# A nanobody against a bacterial HicB-like protein

How do you bind a surface that is both acidic and greasy? At this site, glutamates lie among leucines and aromatic rings, spread over β-strands, loops and a neighbouring helix. Covering nonpolar groups is favourable, but taking water away from a carboxylate is costly unless something replaces it.

Our target is a bacterial protein containing a HicB-like antitoxin domain: MKHYYALFKKTDEAVEVEFPDLQGCLTFGNDWEEALENAEDALAAWLANAEPEFIKEPSKHRDLEHLSSGELVPILVDENIMTSYRKLKRFNVIFPAEVLKQIDKFRKKKGLKRSTFLQKAAEEYLQQHDAGT

We start from this nanobody: QVQLQESGGGLVQAGGSLRLSCAASAASISNYVMGWYRQAPGKERAAAAAAGPGGAVWAADSVKGRFTISRDNAKNTVYLQMNSLKPEDTAVYYCAARPYLTFDWDYWGQGTQVTVSS

Computed backbone of the complex, before any changes:
């Protein structure tokens, strides 16, 4: 299970949350429970939209203890939330006409758009071939 | 080193609206968490709203739904839109700034008076 530490600072009015490893990843809550939920959401959103070369590896608790102005809380990376935020890119493809007909027949029966069908098929193929799971 | 100057305060009747502005200079607000605090007569200064540079916003329960903080990094300015004002909102309003991860609000404006009459 992958997690990043966040600093939580409780004030009289709010709980403020900032991720030391992820520049610009921050949120707030009116209480601890809301702040925890918002932290999980903010972390997933930040990671889903970040370019991979800018994603810093999570620091260990020991390496962050010098940041004593708040409480360090481990926040889990939720892949389901990340999927809901995943950055979309448009690109063009060329398919044999007969294959595209088969795709369209199948996806229409399932109520899927072409893009959704192709995304699911590509993800399945990548998983079968161990290409980034 | 960021310097903050509030404007837009004044006298308004209950139910009315005001928009406060906080002009920043000497540094870009893009590197700061920005906030609005208020101090009512005889009370300690309390946070009313805050905004991170990435778009996260917060408002205290007492003003939630009525006050909206926003920031315009291009104009180096932070706003507080105050709607449905109540006499209890009467206070000096302060703009504040802090860097990431410190949680210490080190930079303050001089304040602007908001008075809400019934």
């Amino acid at each position: 299970m992958k997690h990043y530490y966040a600093l939580f600072k409780k004030t009289d009015e709010a709980v403020e949350v900032e991720f030391p490893d992820l520049q610009g990843c921050l949120t707030f809550g009116n209480d601890w429970e809301e702040a925890l939920e918002n932290a999980e959401d903010a972390l997933a959103a930040w990671l889903a939209n970040a370019e991979p070369e800018f994603i810093k590896e999570p620091s260990k608790h020991r390496d962050l203890e010098h940041l004593s102005s708040g409480e360090l809380v481990p926040i889990l990376v939720d892949e389901n939330i990340m999927t809901s935020y995943r950055k979309l890119k448009r690109f063009n493809v060329i398919f044999p006409a007969e294959v595209l007909k088969q795709i369209d027949k199948f996806r229409k029966k399932k109520g899927l758009k072409r893009s959704t069908f192709l995304q699911k098929a590509a993800e399945e193929y990548l998983q079968q071939h161990d290409a980034g799971t | 080193q960021v310097q903050l100057q509030e404007s837009g305060g004044g006298l308004v009747q209950a139910g009315g609206s005001l928009r406060l502005s906080c002009a920043a200079s000497a540094a870009s607000i893009s590197n700061y968490v920005m906030g609005w605090y208020r101090q009512a007569p005889g009370k300690e200064r309390a946070a009313a709203a805050a905004a991170g540079p990435g778009g996260a916003v917060w408002a205290a329960d007492s003003v939630k739904g009525r006050f909206t903080i926003s920031r315009d990094n291009a104009k180096n300015t932070v706003y507080l839109q105050m709607n449905s004002l109540k006499p209890e909102d009467t206070a000096v309003y302060y703009c504040a700034a802090r860097p990431y991860l410190t949680f210490d609000w080190d930079y303050w404006g001089q304040g602007t008076q908001v008075t809400v009459s019934s």

Residues are numbered sequentially along each chain, with no antibody numbering scheme. Nothing here is measured in a lab: the structures are predicted, and each effect is judged from the modelled interface. Every variant is built on the best design so far, the current lead, and compared with it. Substitutions are always in the nanobody.

## CDR3 and the target's strands

We begin with L101I and F103L, both in CDR3, and predicted affinity decreases sharply. In the starting design, L101 rests on the target's P20 and hydrogen-bonds through its backbone to E18 and S69, while F103 lies across target L7, K9, E16, E18 and S69. The variant has no reliable pose. Both replacements are hydrophobic, so shape probably matters at one or both positions.

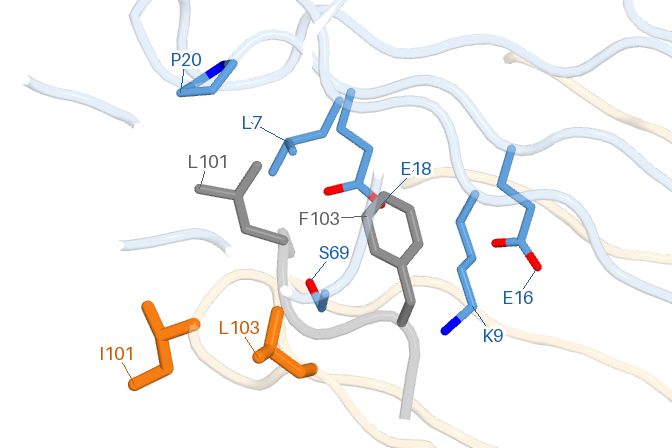
L101I and F103L on the earlier pose near target L7, E18 and P20, with old side chains gray, new ones orange and target residues blue. Only one of the repeated predictions is pictured each time, with dashes for its possible hydrogen bonds; some don't hold up in repeat predictions, and the text doesn't count them.

Next come F103E and W105H, also in CDR3, and the variant ranks far lower, with no convincing placement. Nanobody W105 only grazes target E16 at this stage. A glutamate at 103 would face target E16 and E18, so repulsion is plausible, although the pair hides each substitution's share.

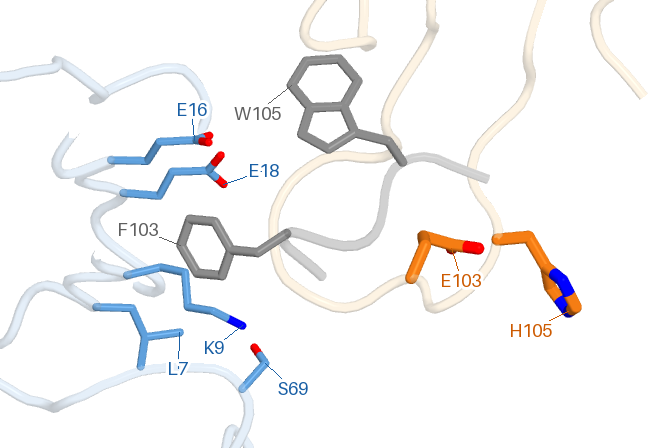
F103E and W105H on the earlier pose, beside target K9, E16 and E18.

## CDR2 and the framework

With W58V in CDR2, predicted binding is improved. The tryptophan lies against target E13, A14 and F28 and hydrogen-bonds to N30; the smaller valine sits on T27 and F28. Nanobody A56 and Y100 lose target L26, and D61 loses its bond to N30. In exchange, framework residues Y37 and R45 reach target E13, and Y37 hydrogen-bonds to E16. Removing bulk seems to let the nanobody settle differently, and this becomes the current lead.

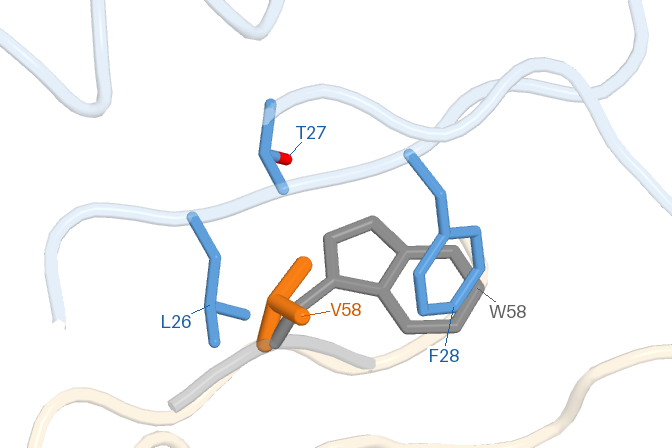
W58V near target L26, T27 and F28, with the old binder laid onto the new pose.

## Along the CDR loops

Take F103A by itself in CDR3: predicted affinity decreases steeply, and the pose becomes uncertain. Alanine is too short to span the patch around target L7, K9, E16 and E18. With just one substitution, we can infer that the phenyl ring is an anchor.

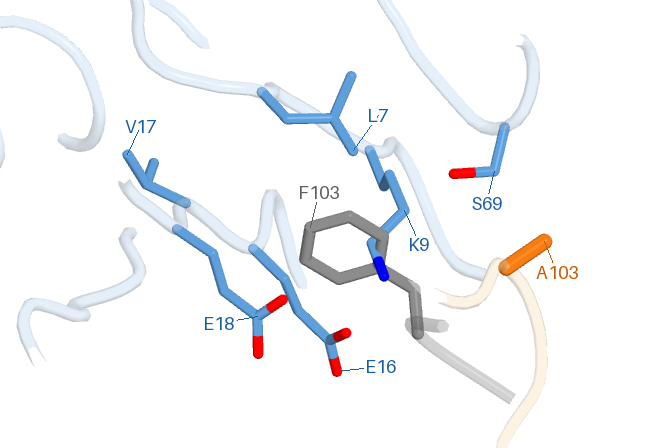
F103A with target L7, K9, E16 and E18.

The CDR3 pair R98L and L101F underperforms heavily in silico, leaving no dependable pose. In the current lead, R98 forms salt bridges with target E16 and E18, which leucine cannot do. Phenylalanine also brings a rigid ring to the place where L101 meets target E18 and P20. Either could be responsible.

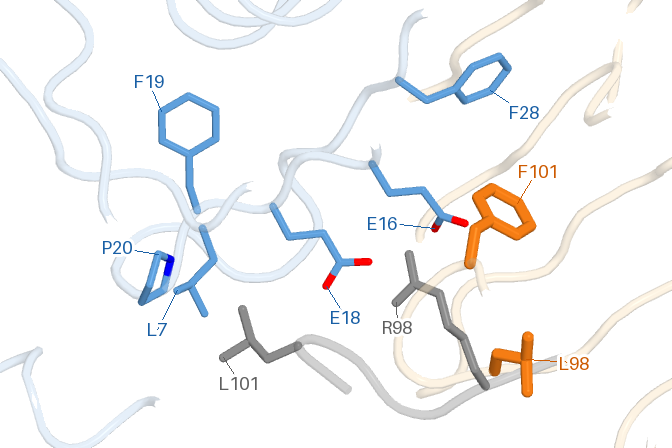
R98L and L101F on the earlier pose, near target E16, E18 and P20.

What about T102A, between those hydrophobic CDR3 residues? Predicted binding is greatly reduced, and the nanobody cannot be placed with confidence. The threonine merely brushes target S69, so its contacts do not explain this. It may help shape the loop.

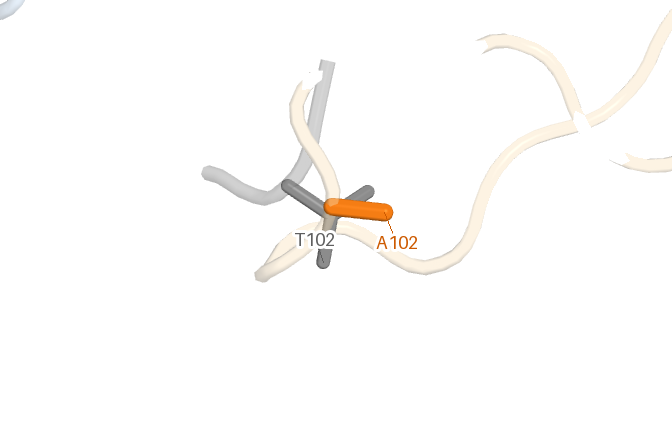
T102A on the earlier pose, with no target residue close enough to draw.

Combining P53E in CDR2 with L101H in CDR3 gives a variant that ranks much lower and has no clear pose. A charge replaces the proline resting on target G24, and a polar ring replaces the leucine on P20. Both plausibly weaken nonpolar packing, and we cannot separate them.

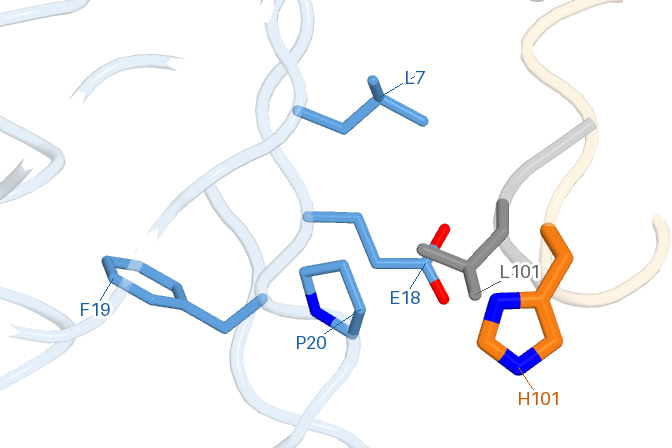
L101H with target L7, E18, F19 and P20.

With A51P in CDR2 and Y100F in CDR3, predicted affinity decreases. Position 51 only skims target L26, before and after. In the current lead, Y100 hydrogen-bonds to the backbone of target F19, L22, G24 and C25; phenylalanine loses those bonds and touches just E18 and Q23. Nanobody P53 and L101 gain contacts, but R45 loses target E13 and A50 loses F28. A ring without its hydroxyl may suit this polar niche poorly, though the proline could also contribute.

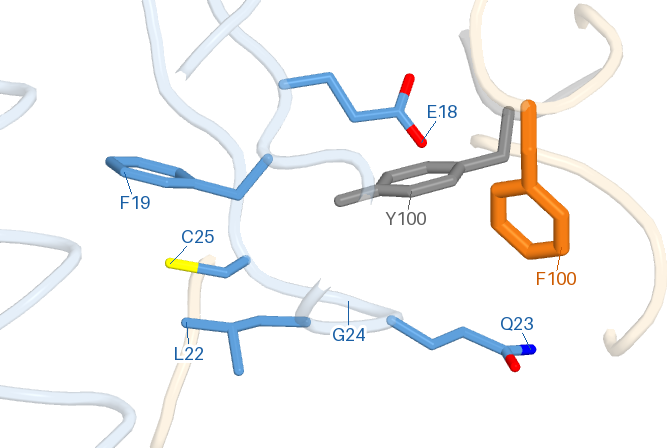
Y100F among target E18, F19, L22, Q23, G24 and C25.

Now try L101R and W105K in CDR3. Predicted binding is strongly reduced, with no trustworthy pose. Positive charge might seem suited to an acidic surface, but these substitutions remove both the leucine on target P20 and a tryptophan that now lies against E16 and hydrogen-bonds to it. Charge apparently cannot replace that fit.

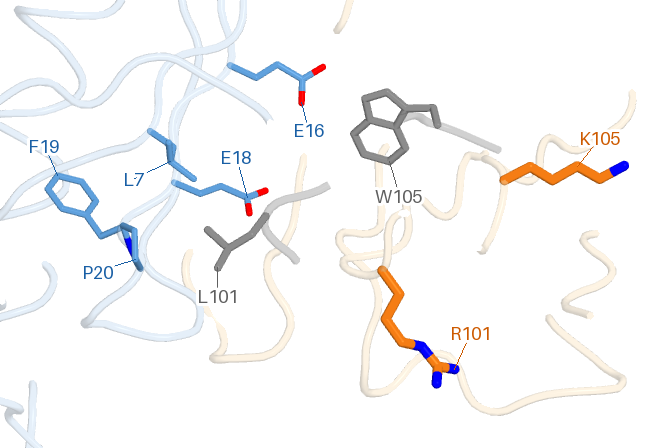
L101R and W105K on the earlier pose, beside target E16, E18 and P20.

G52V in CDR2 together with L101A in CDR3 ranks far lower, and no binding mode is well supported. Valine adds bulk where glycine just meets target G24 and L26, while alanine removes most of the side chain touching E18 and P20. Crowding, lost packing or both could explain it.

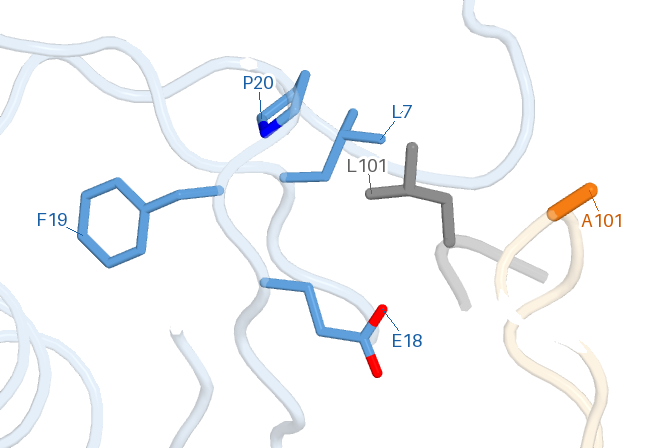
L101A on the earlier pose, near target L7, E18 and P20.

Next we have A50L in CDR2 with Y100S in CDR3, which outperforms the current lead in silico. Alanine touches only target F28, whereas leucine reaches both L26 and F28, a good nonpolar match. Serine gives up the tyrosine's packing and its bonds to the target backbone, but hydrogen-bonds to E18. Nanobody L101 also gains target L7. Those backbone bonds are evidently dispensable in this combination, and we carry both substitutions forward.

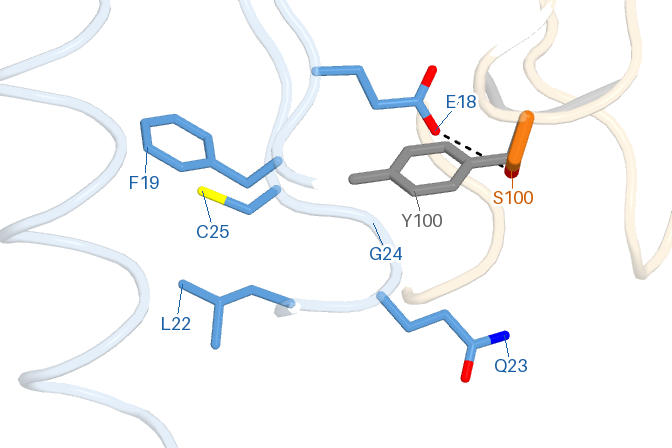
Y100S among target E18, F19, Q23 and G24.

For S100G and T102Q in CDR3, predicted binding is reduced. Glycine loses the serine's hydrogen bond to target E18 and may loosen the loop. Glutamine, like threonine, hardly reaches target S69, so the visible loss is at position 100, though that does not clear position 102.

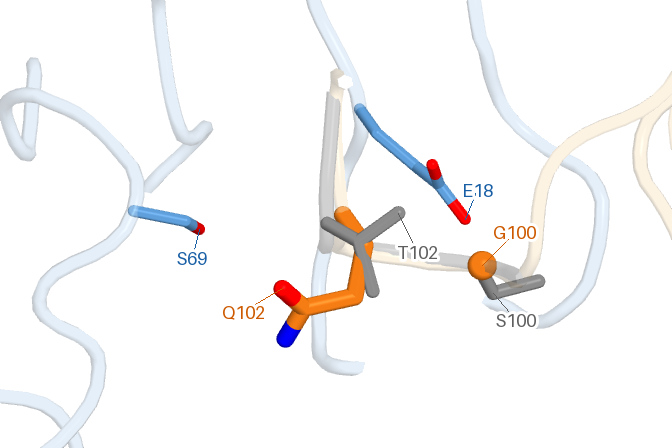
S100G and T102Q with target E18 and S69.

Pair G52S in CDR2 with F103H in CDR3, and predicted affinity decreases drastically, with the pose unresolved. Serine adds a side chain near target G24 and L26. Histidine keeps a ring at 103, but a smaller, more polar one that probably covers the patch around target L7 and K9 less well.

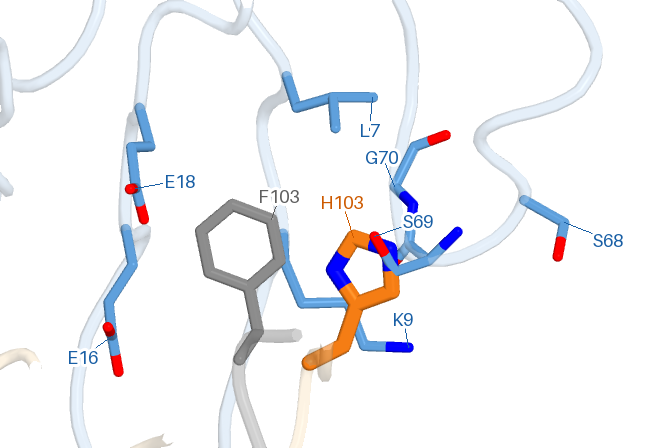
F103H on the earlier pose, near target L7, K9, E16 and E18.

The CDR3 substitutions S100D and T102V underperform by a wide margin in silico. Aspartate puts a negative charge next to target E18, turning a hydrogen bond into a likely repulsion. Valine makes no consistent target contact, where threonine had a faint one with S69. The like charges are the more obvious suspect, but T102A warns us against dismissing position 102.

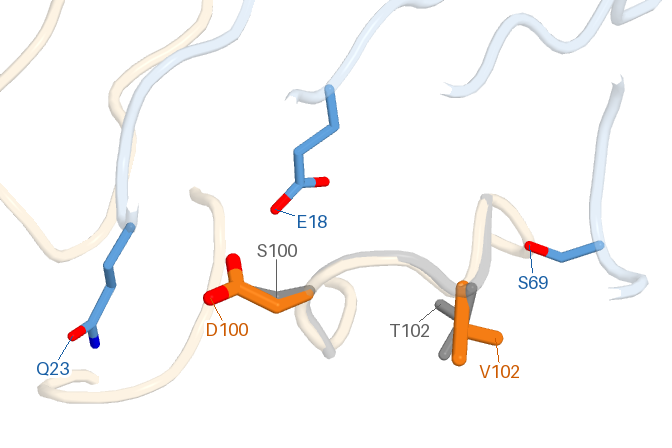
S100D and T102V with target E18, Q23 and S69.

## CDR2 and the target's helix

With P53T and A56Y, both in CDR2, predicted affinity increases. In the current lead, P53 is only at the fringe of target Q23 and G24, and A56 scarcely meets G24. Threonine now hydrogen-bonds to Q23, and tyrosine extends to A42 and W46 on the target's helix, a natural surface for an aromatic ring. Either or both may supply the gain, and the pair joins the current lead.

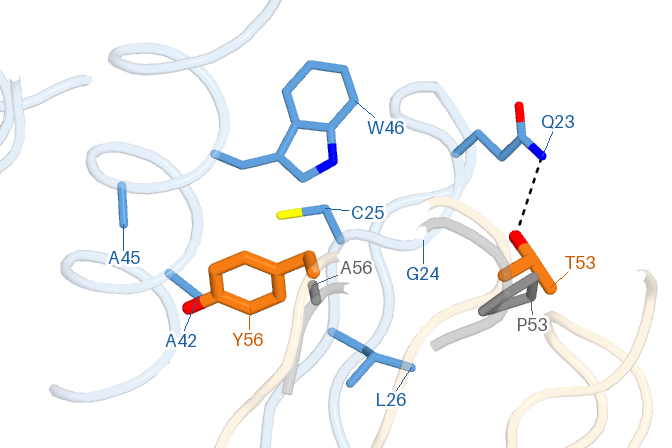
P53T and A56Y with target Q23, G24, A42 and W46.

## Around the target's P20 and L26

L101S, alone in CDR3, ranks far lower and yields no credible pose. The leucine nestles against target L7, E18 and P20. Serine could in principle keep the backbone hydrogen bonds to E18 and S69, so the result points to the leucine side chain itself.

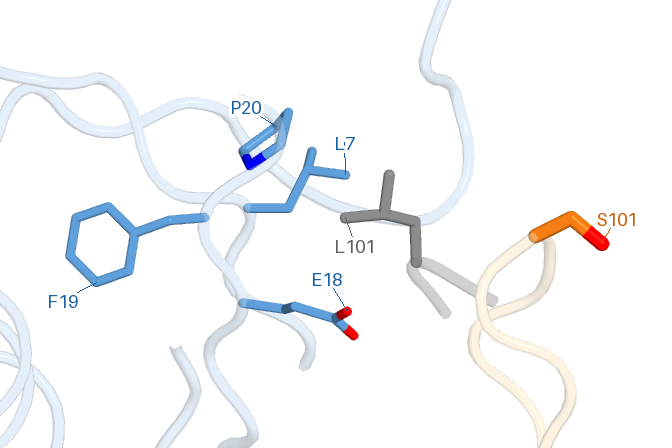
L101S on the earlier pose, beside target L7, E18 and P20.

Moving to CDR1 with V33W, we find that predicted binding is severely reduced and the placement is in doubt. The valine lies against target L26. An indole is much larger and probably cannot fit without pushing the surfaces apart.

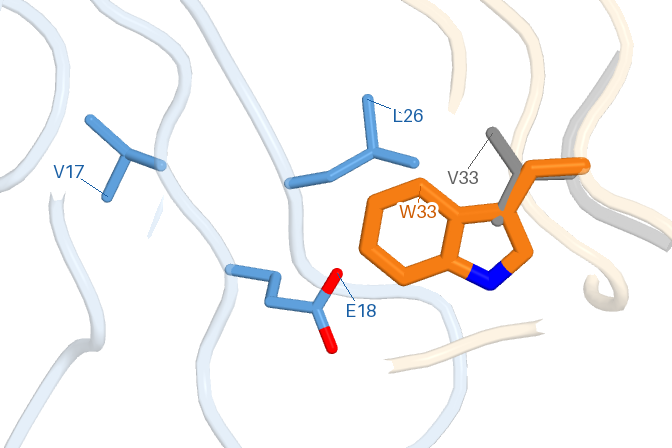
V33W near target V17, E18 and L26.

V58W in CDR2 and S100Y in CDR3 restore two starting residues, and the variant ranks much lower. Tryptophan swaps valine's hold on target T27 and F28 for its old contacts with E13, A14, F28 and N30. Tyrosine trades serine's bond to E18 for packing on E18 and L26 and bonds to the target backbone. But the pose shifts. Although nanobody L50 and Y56 gain contacts, V33 loses target L26, Y37 loses its hydrogen bond to E16, and R45 loses its salt bridge to E13. The large rings seem to collect local contacts at the expense of the overall fit.

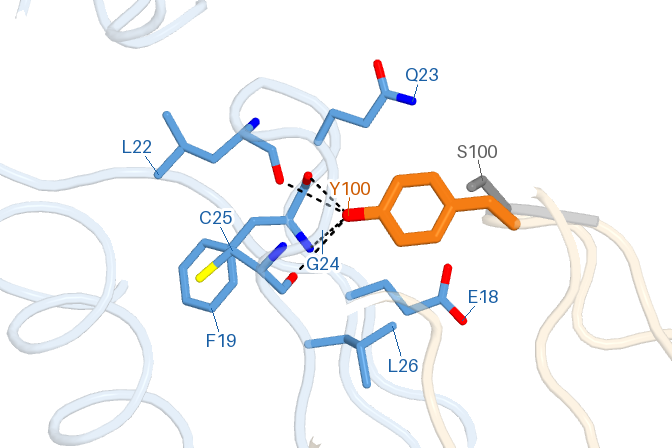
S100Y among target E18, F19, L22, C25 and L26.

## What this target wants

The best design carries A50L, P53T, A56Y, W58V and Y100S. It ranks far higher than the start, and its interface is predicted with confidence.

Here is its sequence: QVQLQESGGGLVQAGGSLRLSCAASAASISNYVMGWYRQAPGKERAAAALAGTGGYVVAADSVKGRFTISRDNAKNTVYLQMNSLKPEDTAVYYCAARPSLTFDWDYWGQGTQVTVSS

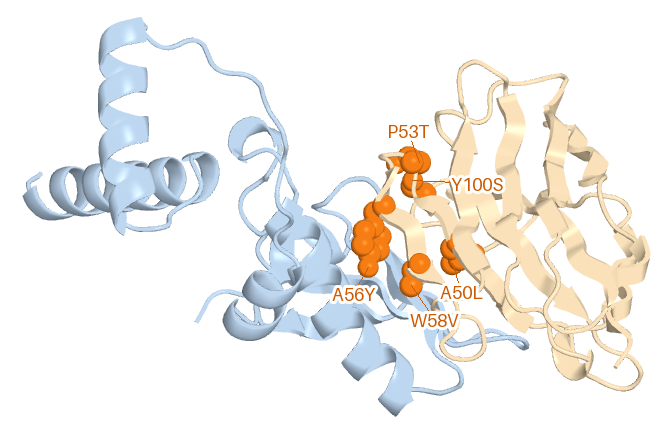
The final complex, with the target pale blue, the nanobody pale orange and side chains that differ from the start as orange spheres.

The predictions favor a CDR3 that keeps L101 against target L7 and P20, and F103 across the strand surface from L7 to E18. No variant that replaces either holds a reliable pose. They also favor keeping T102, for reasons its contacts leave open.

Around these anchors, the favored design gives the target's glutamates positive charges or hydrogen-bond donors: R98 for E16 and E18, a small hydroxyl side chain at 100 for E18, Y37 and W105 for E16, and R45 for E13. It covers target L26 and F28 with aliphatic V33, L50 and V58, offers Q23 a polar T53, and reaches A42 and W46 with an aromatic Y56. Several of these assignments rest on paired substitutions or on modelled contacts alone.

The predictions argue against tryptophan at 33 or 58, small or polar residues at 101 and 103, and acidic side chains near target E16 and E18. One like-charge pair remains, nanobody D61 beside target E34, and its cost is untested.